User: The target is an AraC family transcriptional regulator from Burkholderiaceae, possibly just one domain of it, and the binder is a nanobody.

Target sequence: MPSGWLALAADARLGPSVQAVLQAPEKPWTVESLGDTSAMSRATYARHFRERAGMSVGAFVAQIRMMHACALLQDTQRGQAEIGQAVGYQSEAAFGKAFRAVLGTTPGRWRRAQRES

Starting nanobody: QVQLVETGGGLVQAGGSLRLSCAASGNSSRILFAGWFRQAPGKQRELVAAINMFGNTGYADSVKGRFTISRDNTKGSVYLQMNSLKPEDTAVYYCAANRIDSSIKSYDYWGRGTQVTVSS

What is the site like?

Model: It is mostly helical, with hydrophobic target residues such as W5, L6, L22, M67 and L72 alongside the charged D75 and R78. Numbering runs sequentially along each chain, without an antibody scheme. All structures and outcomes here are computed, not measured.

User: With R30S and F33H, does the binder become less sticky?

Model: Yes, it is predicted to be less sticky. In CDR1, R30 forms a salt bridge with target D75, and F33 rests against target W5 and L22. The mutant cannot be placed reliably, so the lost charge and the more polar ring both remain suspects.

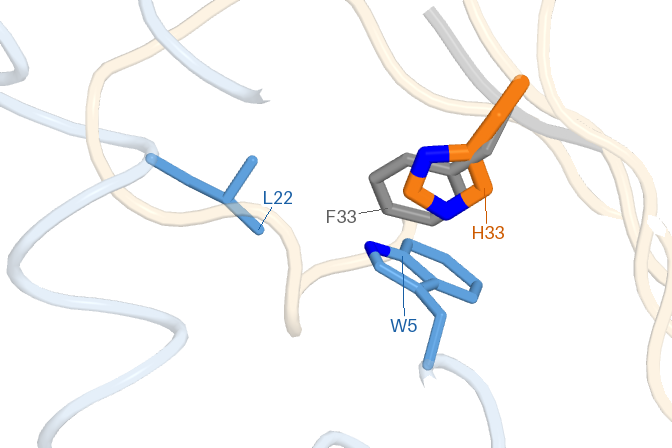
F33H, overlaid on the earlier pose near target W5 and L22, with the old side chain gray, the new one orange and target residues blue. Dashes in these pictures mark polar contacts in a single prediction; the text follows the consensus of the predictions, so the two can differ.

User: How would Y59N fare against the starting design?

Model: Likely on par. Y59 in CDR2 only grazes target P2 and L6, and asparagine still grazes P2, so the ring seems to contribute little.

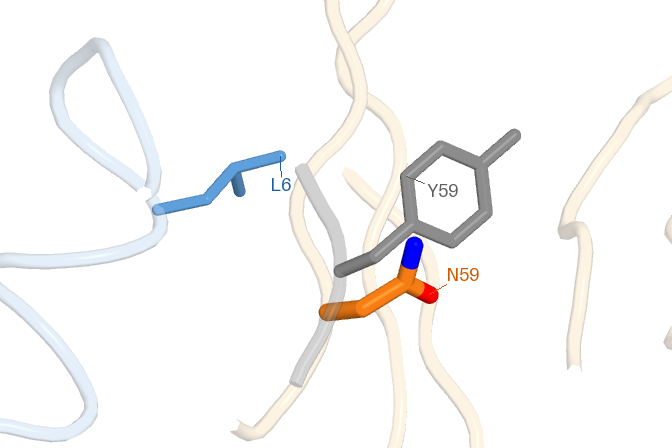
Y59N beside target L6.

User: Would binding suffer with S29T and I100L?

Model: No, it is expected to hold steady. In CDR1, T29 gains packing against target Q74 and a hydrogen bond to D75, while L100 in CDR3 keeps isoleucine's contacts with target H68 and L72. The added contacts bring no evident benefit.

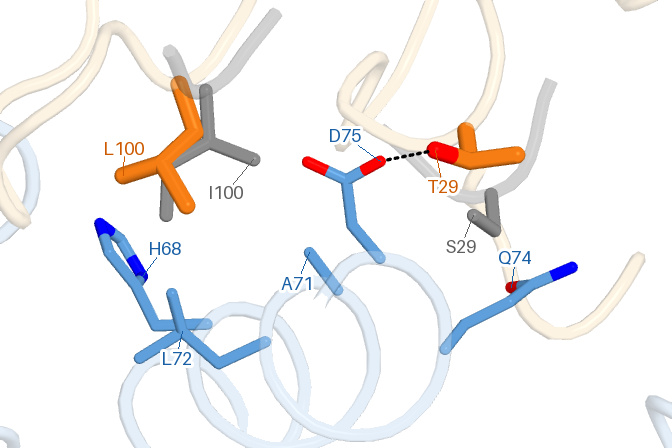
S29T and I100L with target H68, A71, L72, Q74 and D75.

User: Does I100L alone make a better binder?

Model: No, the prediction is a tie. Both isomers lie against target H68 and L72 and appear interchangeable here. The starting design remains the current lead.

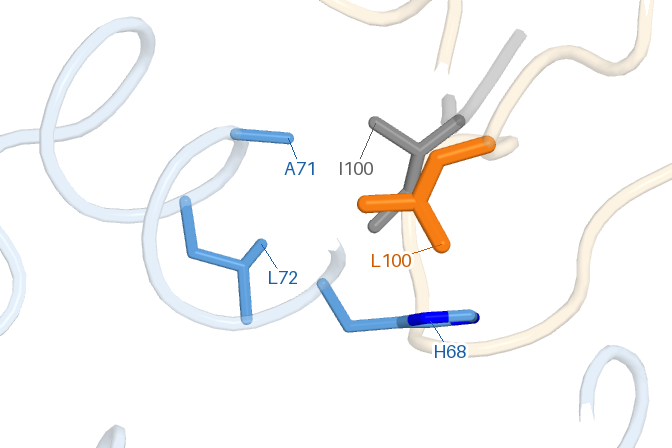
I100L with target H68, A71 and L72.

User: Do R30I and S102P make it less sticky?

Model: Yes, predicted binding is weaker, with no dependable pose. Isoleucine cannot keep the salt bridge to target D75, and proline may distort the CDR3 backbone where it hydrogen-bonds to target R78. Either could be responsible.

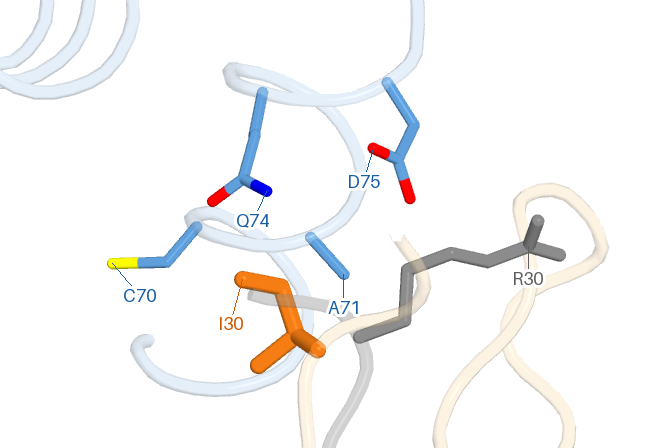
R30I near target C70, A71, Q74 and D75.

User: Were the binder to carry L32I, how would it fare?

Model: Likely better, and this mutant becomes the current lead. The CDR1 residue meets target M67 and H68 both before and after, so the contacts do not explain the gain. Branching closer to the backbone may improve the fit or steady the loop.

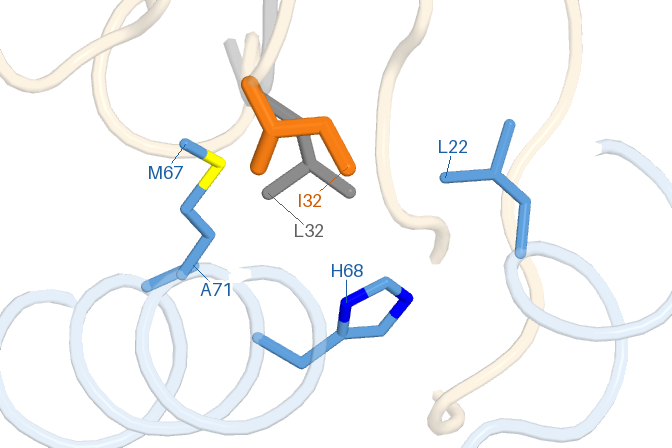
L32I among target L22, M67, H68 and A71.

User: If R30S and F33I are added, does binding suffer?

Model: No, it is predicted to improve, and both join the current lead. S30 replaces the salt bridge to target D75 with side-chain and backbone hydrogen bonds, and touches target A71. I33 keeps target W5 while exchanging L6 and L22 for M67.

The salt bridge is evidently dispensable. Since R30S loses when paired with F33H, position 33 may prefer a nonpolar side chain, though that earlier mutant also lacks L32I.

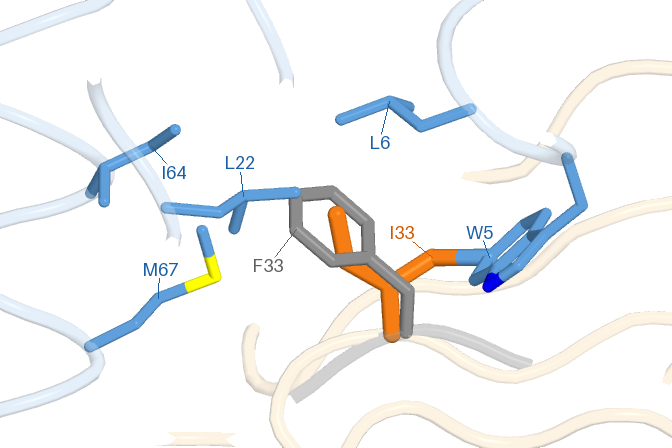
F33I among target W5, L6, L22, I64 and M67.

User: Is the A50N and K105L mutant a better binder than the current lead?

Model: No, it is modelled as poorer. N50 in CDR2 reaches target L6, and L105 in CDR3 reaches target L22, where the old residues contribute little. But the pose shifts: S30 loses target A71 and a hydrogen bond to D75, and I32 loses target H68. Those losses may outweigh the gains.

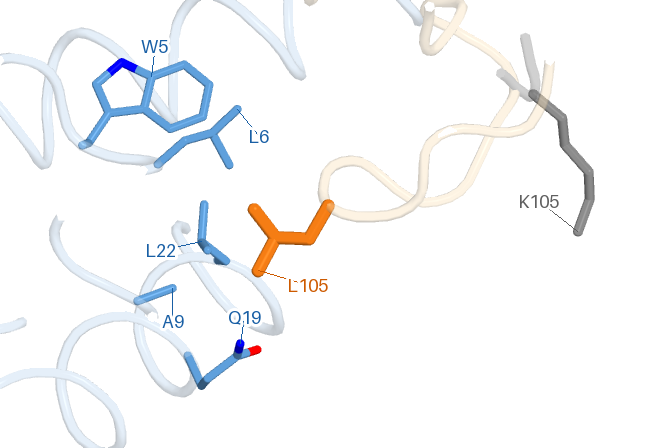
K105L near target W5, Q19 and L22, with the old binder overlaid on the new pose.

User: With G58D and S103N, is it less sticky?

Model: Yes, far less, by prediction. Neither G58 in CDR2 nor S103 in CDR3 has a stable target contact, and the mutant has no reliable pose to inspect. Replacing glycine with a charged residue might strain or crowd CDR2.

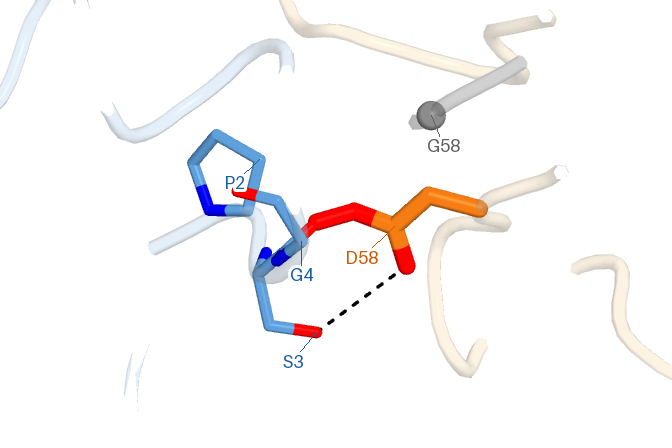
G58D near target P2, S3 and G4.

User: How would A50N with G58D fare?

Model: Likely far worse, again without a trustworthy pose. Two tiny CDR2 residues that make no lasting target contact become larger and polar. Both substitutions appear in other losing mutants, suggesting that small size matters here, but neither is isolated.

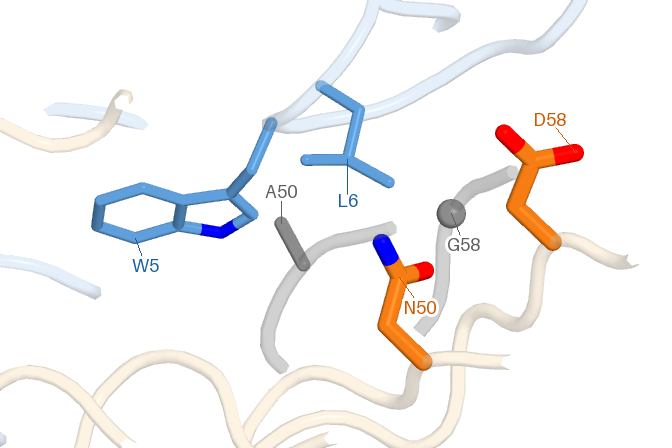
A50N and G58D with target W5 and L6.

User: Would I100V and I104S hurt binding?

Model: No, computed binding improves, and both CDR3 substitutions enter the current lead. The smaller V100 still sits against target H68 and A71. S104 gives up packing against target L72 and A86 and a backbone bond to H68, and instead hydrogen-bonds to target R78, a plausible partner for a hydroxyl. In CDR1, N27 and S29 gain hydrogen bonds to target D75 as S30 loses one.

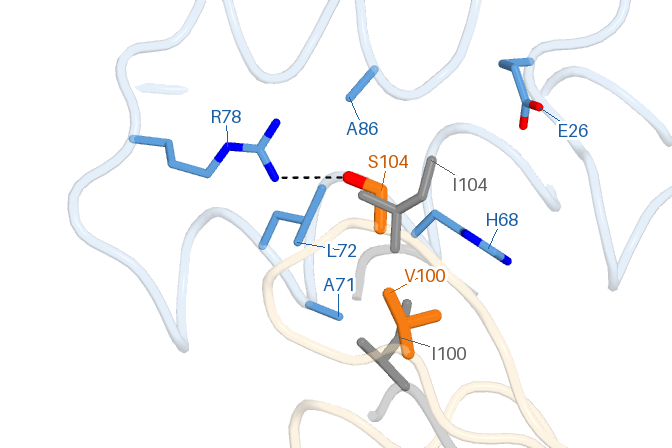
I100V and I104S with target H68, A71, L72, R78 and A86.

User: Does G58D with S104I give a better binder?

Model: No, a poorer one is predicted. D58 touches target L6 and hydrogen-bonds to its backbone, while I104 recovers target L72 and A86 but forfeits the bond to R78. That lost bond, or the cost of putting a carboxylate beside a leucine, could explain the drop.

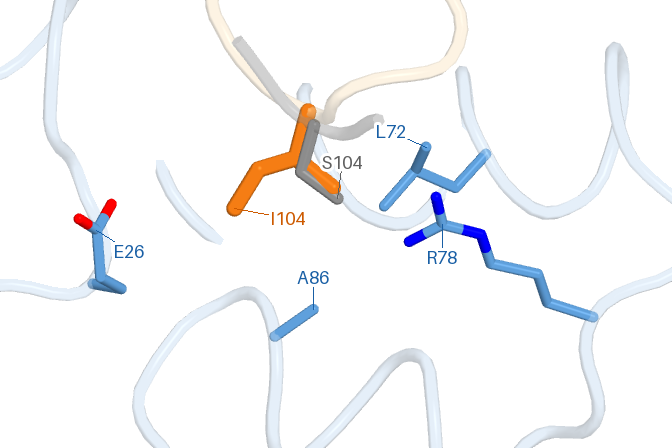
S104I with target E26, L72, R78 and A86.

User: Does S106K make the binder less sticky?

Model: Yes, it is expected to be less sticky. S106 in CDR3 hydrogen-bonds to the backbone of target L22. Lysine instead lies against target P25 and H68 and forms a salt bridge with E26. A short bond to the backbone may be worth more than a charge pair on a long, flexible side chain, although contacts with target D75 and M66 are lost elsewhere too.

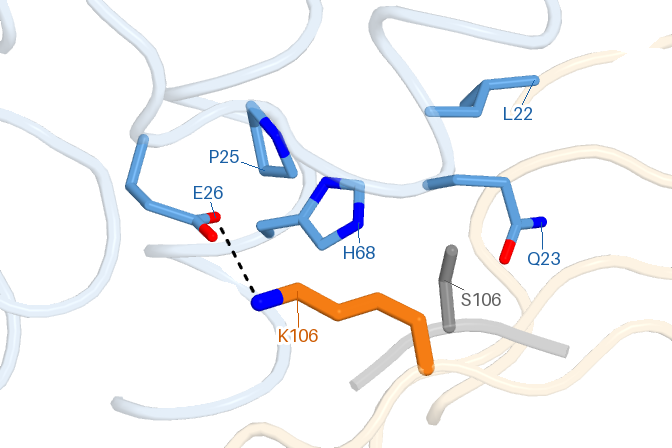
S106K with target L22, Q23, P25, E26 and H68.

User: How would N52I and F54M fare against the current lead?

Model: Likely far worse. In CDR2, N52 touches target W5, L6 and M67, and F54 nestles among target M66, M67, C70 and L103. In the mutant the pose shifts, leaving I52 with only target M67 and M54 with target Q63 and M67. Flexible methionine probably fills that hydrophobic patch less well than a flat ring, but N52I may share the blame.

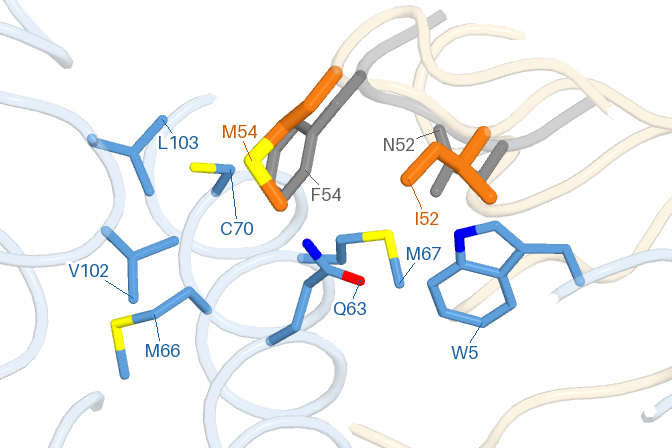
N52I and F54M with target W5, Q63, M66, M67, C70 and L103.

User: If D101M and D108Q were made, would binding suffer?

Model: Yes, the predicted loss is large. In CDR3, D101 only brushes target L72 and D108 target Q19, and neither replacement holds a contact. That does not account for such a drop; an effect on loop shape is possible.

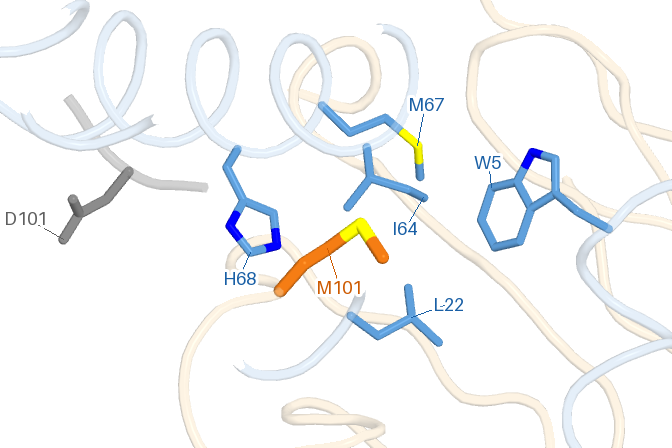
D101M with target W5, L22, M67 and H68, the old binder overlaid on the new pose.

User: Is the I32L and V100I version a better binder?

Model: No, restoring these starting residues gives a poorer predicted binder. L32 keeps target M67 and H68 but loses L22, which I32 reaches in the current lead. I100 adds target L72. The result fits the earlier advantage of isoleucine at 32, though position 100 may also contribute.

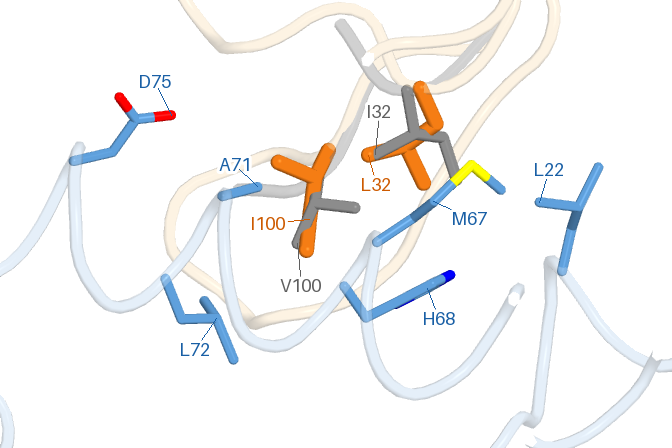
I32L and V100I with target L22, M67, H68, A71 and L72.

User: With S30G and D108I, does it become less sticky?

Model: No, it is predicted to be stickier, and it becomes the current lead. S30 only skims target A71 and D75 by this stage, whereas G30 hydrogen-bonds to D75 through its backbone. Binder N27 and S29 lose their bonds to that residue, and I33 gains target M67. I108 has no persistent contact, so any contribution from it is probably indirect. Neither substitution can be credited alone.

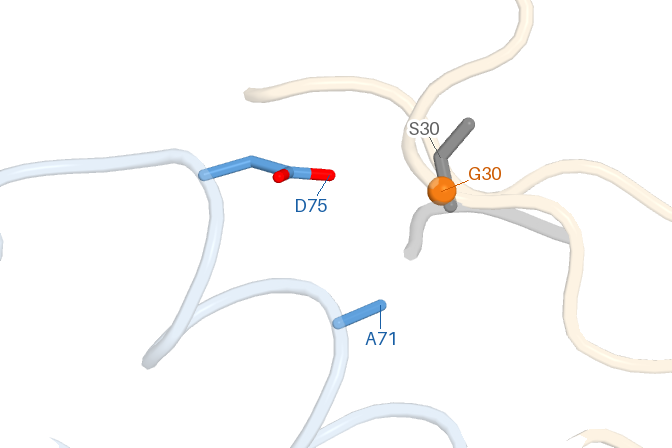
S30G beside target A71 and D75.

User: Were it to carry Y59G, how would it fare?

Model: Likely on par, so the current lead keeps Y59. Either residue only brushes target A7. As with Y59N, the ring appears unnecessary.

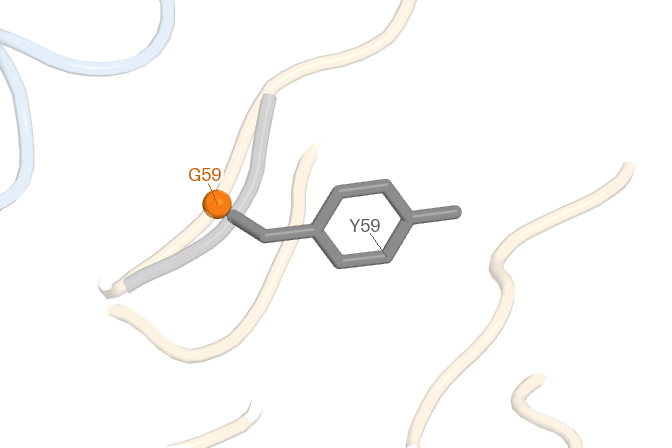
Y59G, with no target residue close enough to be drawn.

User: Would binding suffer with G58D and S104I on this newer lead?

Model: Yes, it is predicted to suffer here too. D58 again meets target L6, and I104 trades the bond to target R78 for packing against L72 and A86. Framework L47 also loses target A9 and A10, and V100 loses target L72. Local gains seem to come at the expense of fit elsewhere.

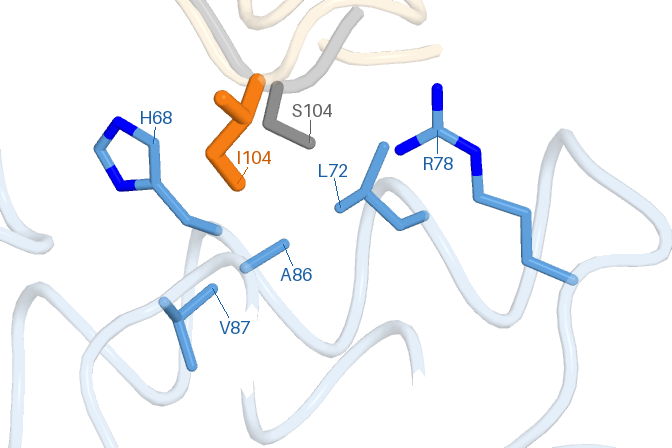
S104I with target H68, L72, R78, A86 and V87.

User: Which design comes out best overall?

Model: The one carrying R30G, L32I, F33I, I100V, I104S and D108I. It is predicted to bind far better than the start, with a confidently modelled interface.

Its sequence: QVQLVETGGGLVQAGGSLRLSCAASGNSSGIIIAGWFRQAPGKQRELVAAINMFGNTGYADSVKGRFTISRDNTKGSVYLQMNSLKPEDTAVYYCAANRVDSSSKSYIYWGRGTQVTVSS

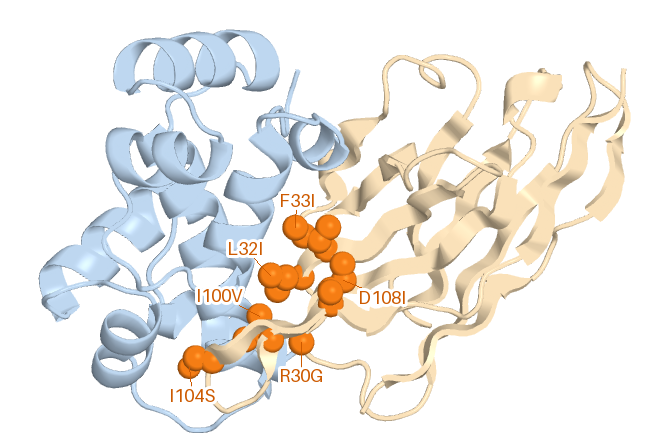
The final complex, with the target pale blue, the binder pale orange and side chains that differ from the start as orange spheres.

User: What does this target want from a binder?

Model: The predictions favor a largely hydrophobic center around target M67. Binder I32 covers target M67 and H68, I33 reaches target W5, L6, L22 and M67, and V100 lies against target H68, A71 and L72. Binder N52, M53 and the aromatic F54 also converge on target M67, with F54 extending to C70 and L103. Among the gains, only isoleucine at 32 is shown to help by itself.

At the charged residues, the predictions favor small hydrogen-bonding partners: the G30 backbone for target D75, and S104 and the S102 backbone for target R78. Serine also beats lysine at binder position 106, while position 59 is tolerant.

They disfavor mutants with larger polar residues at binder positions 50 and 58, as well as the pairs N52I with F54M and D101M with D108Q, though all this evidence comes from paired substitutions. An extra contact or salt bridge is no guarantee of better predicted binding, especially when it displaces contacts already in place.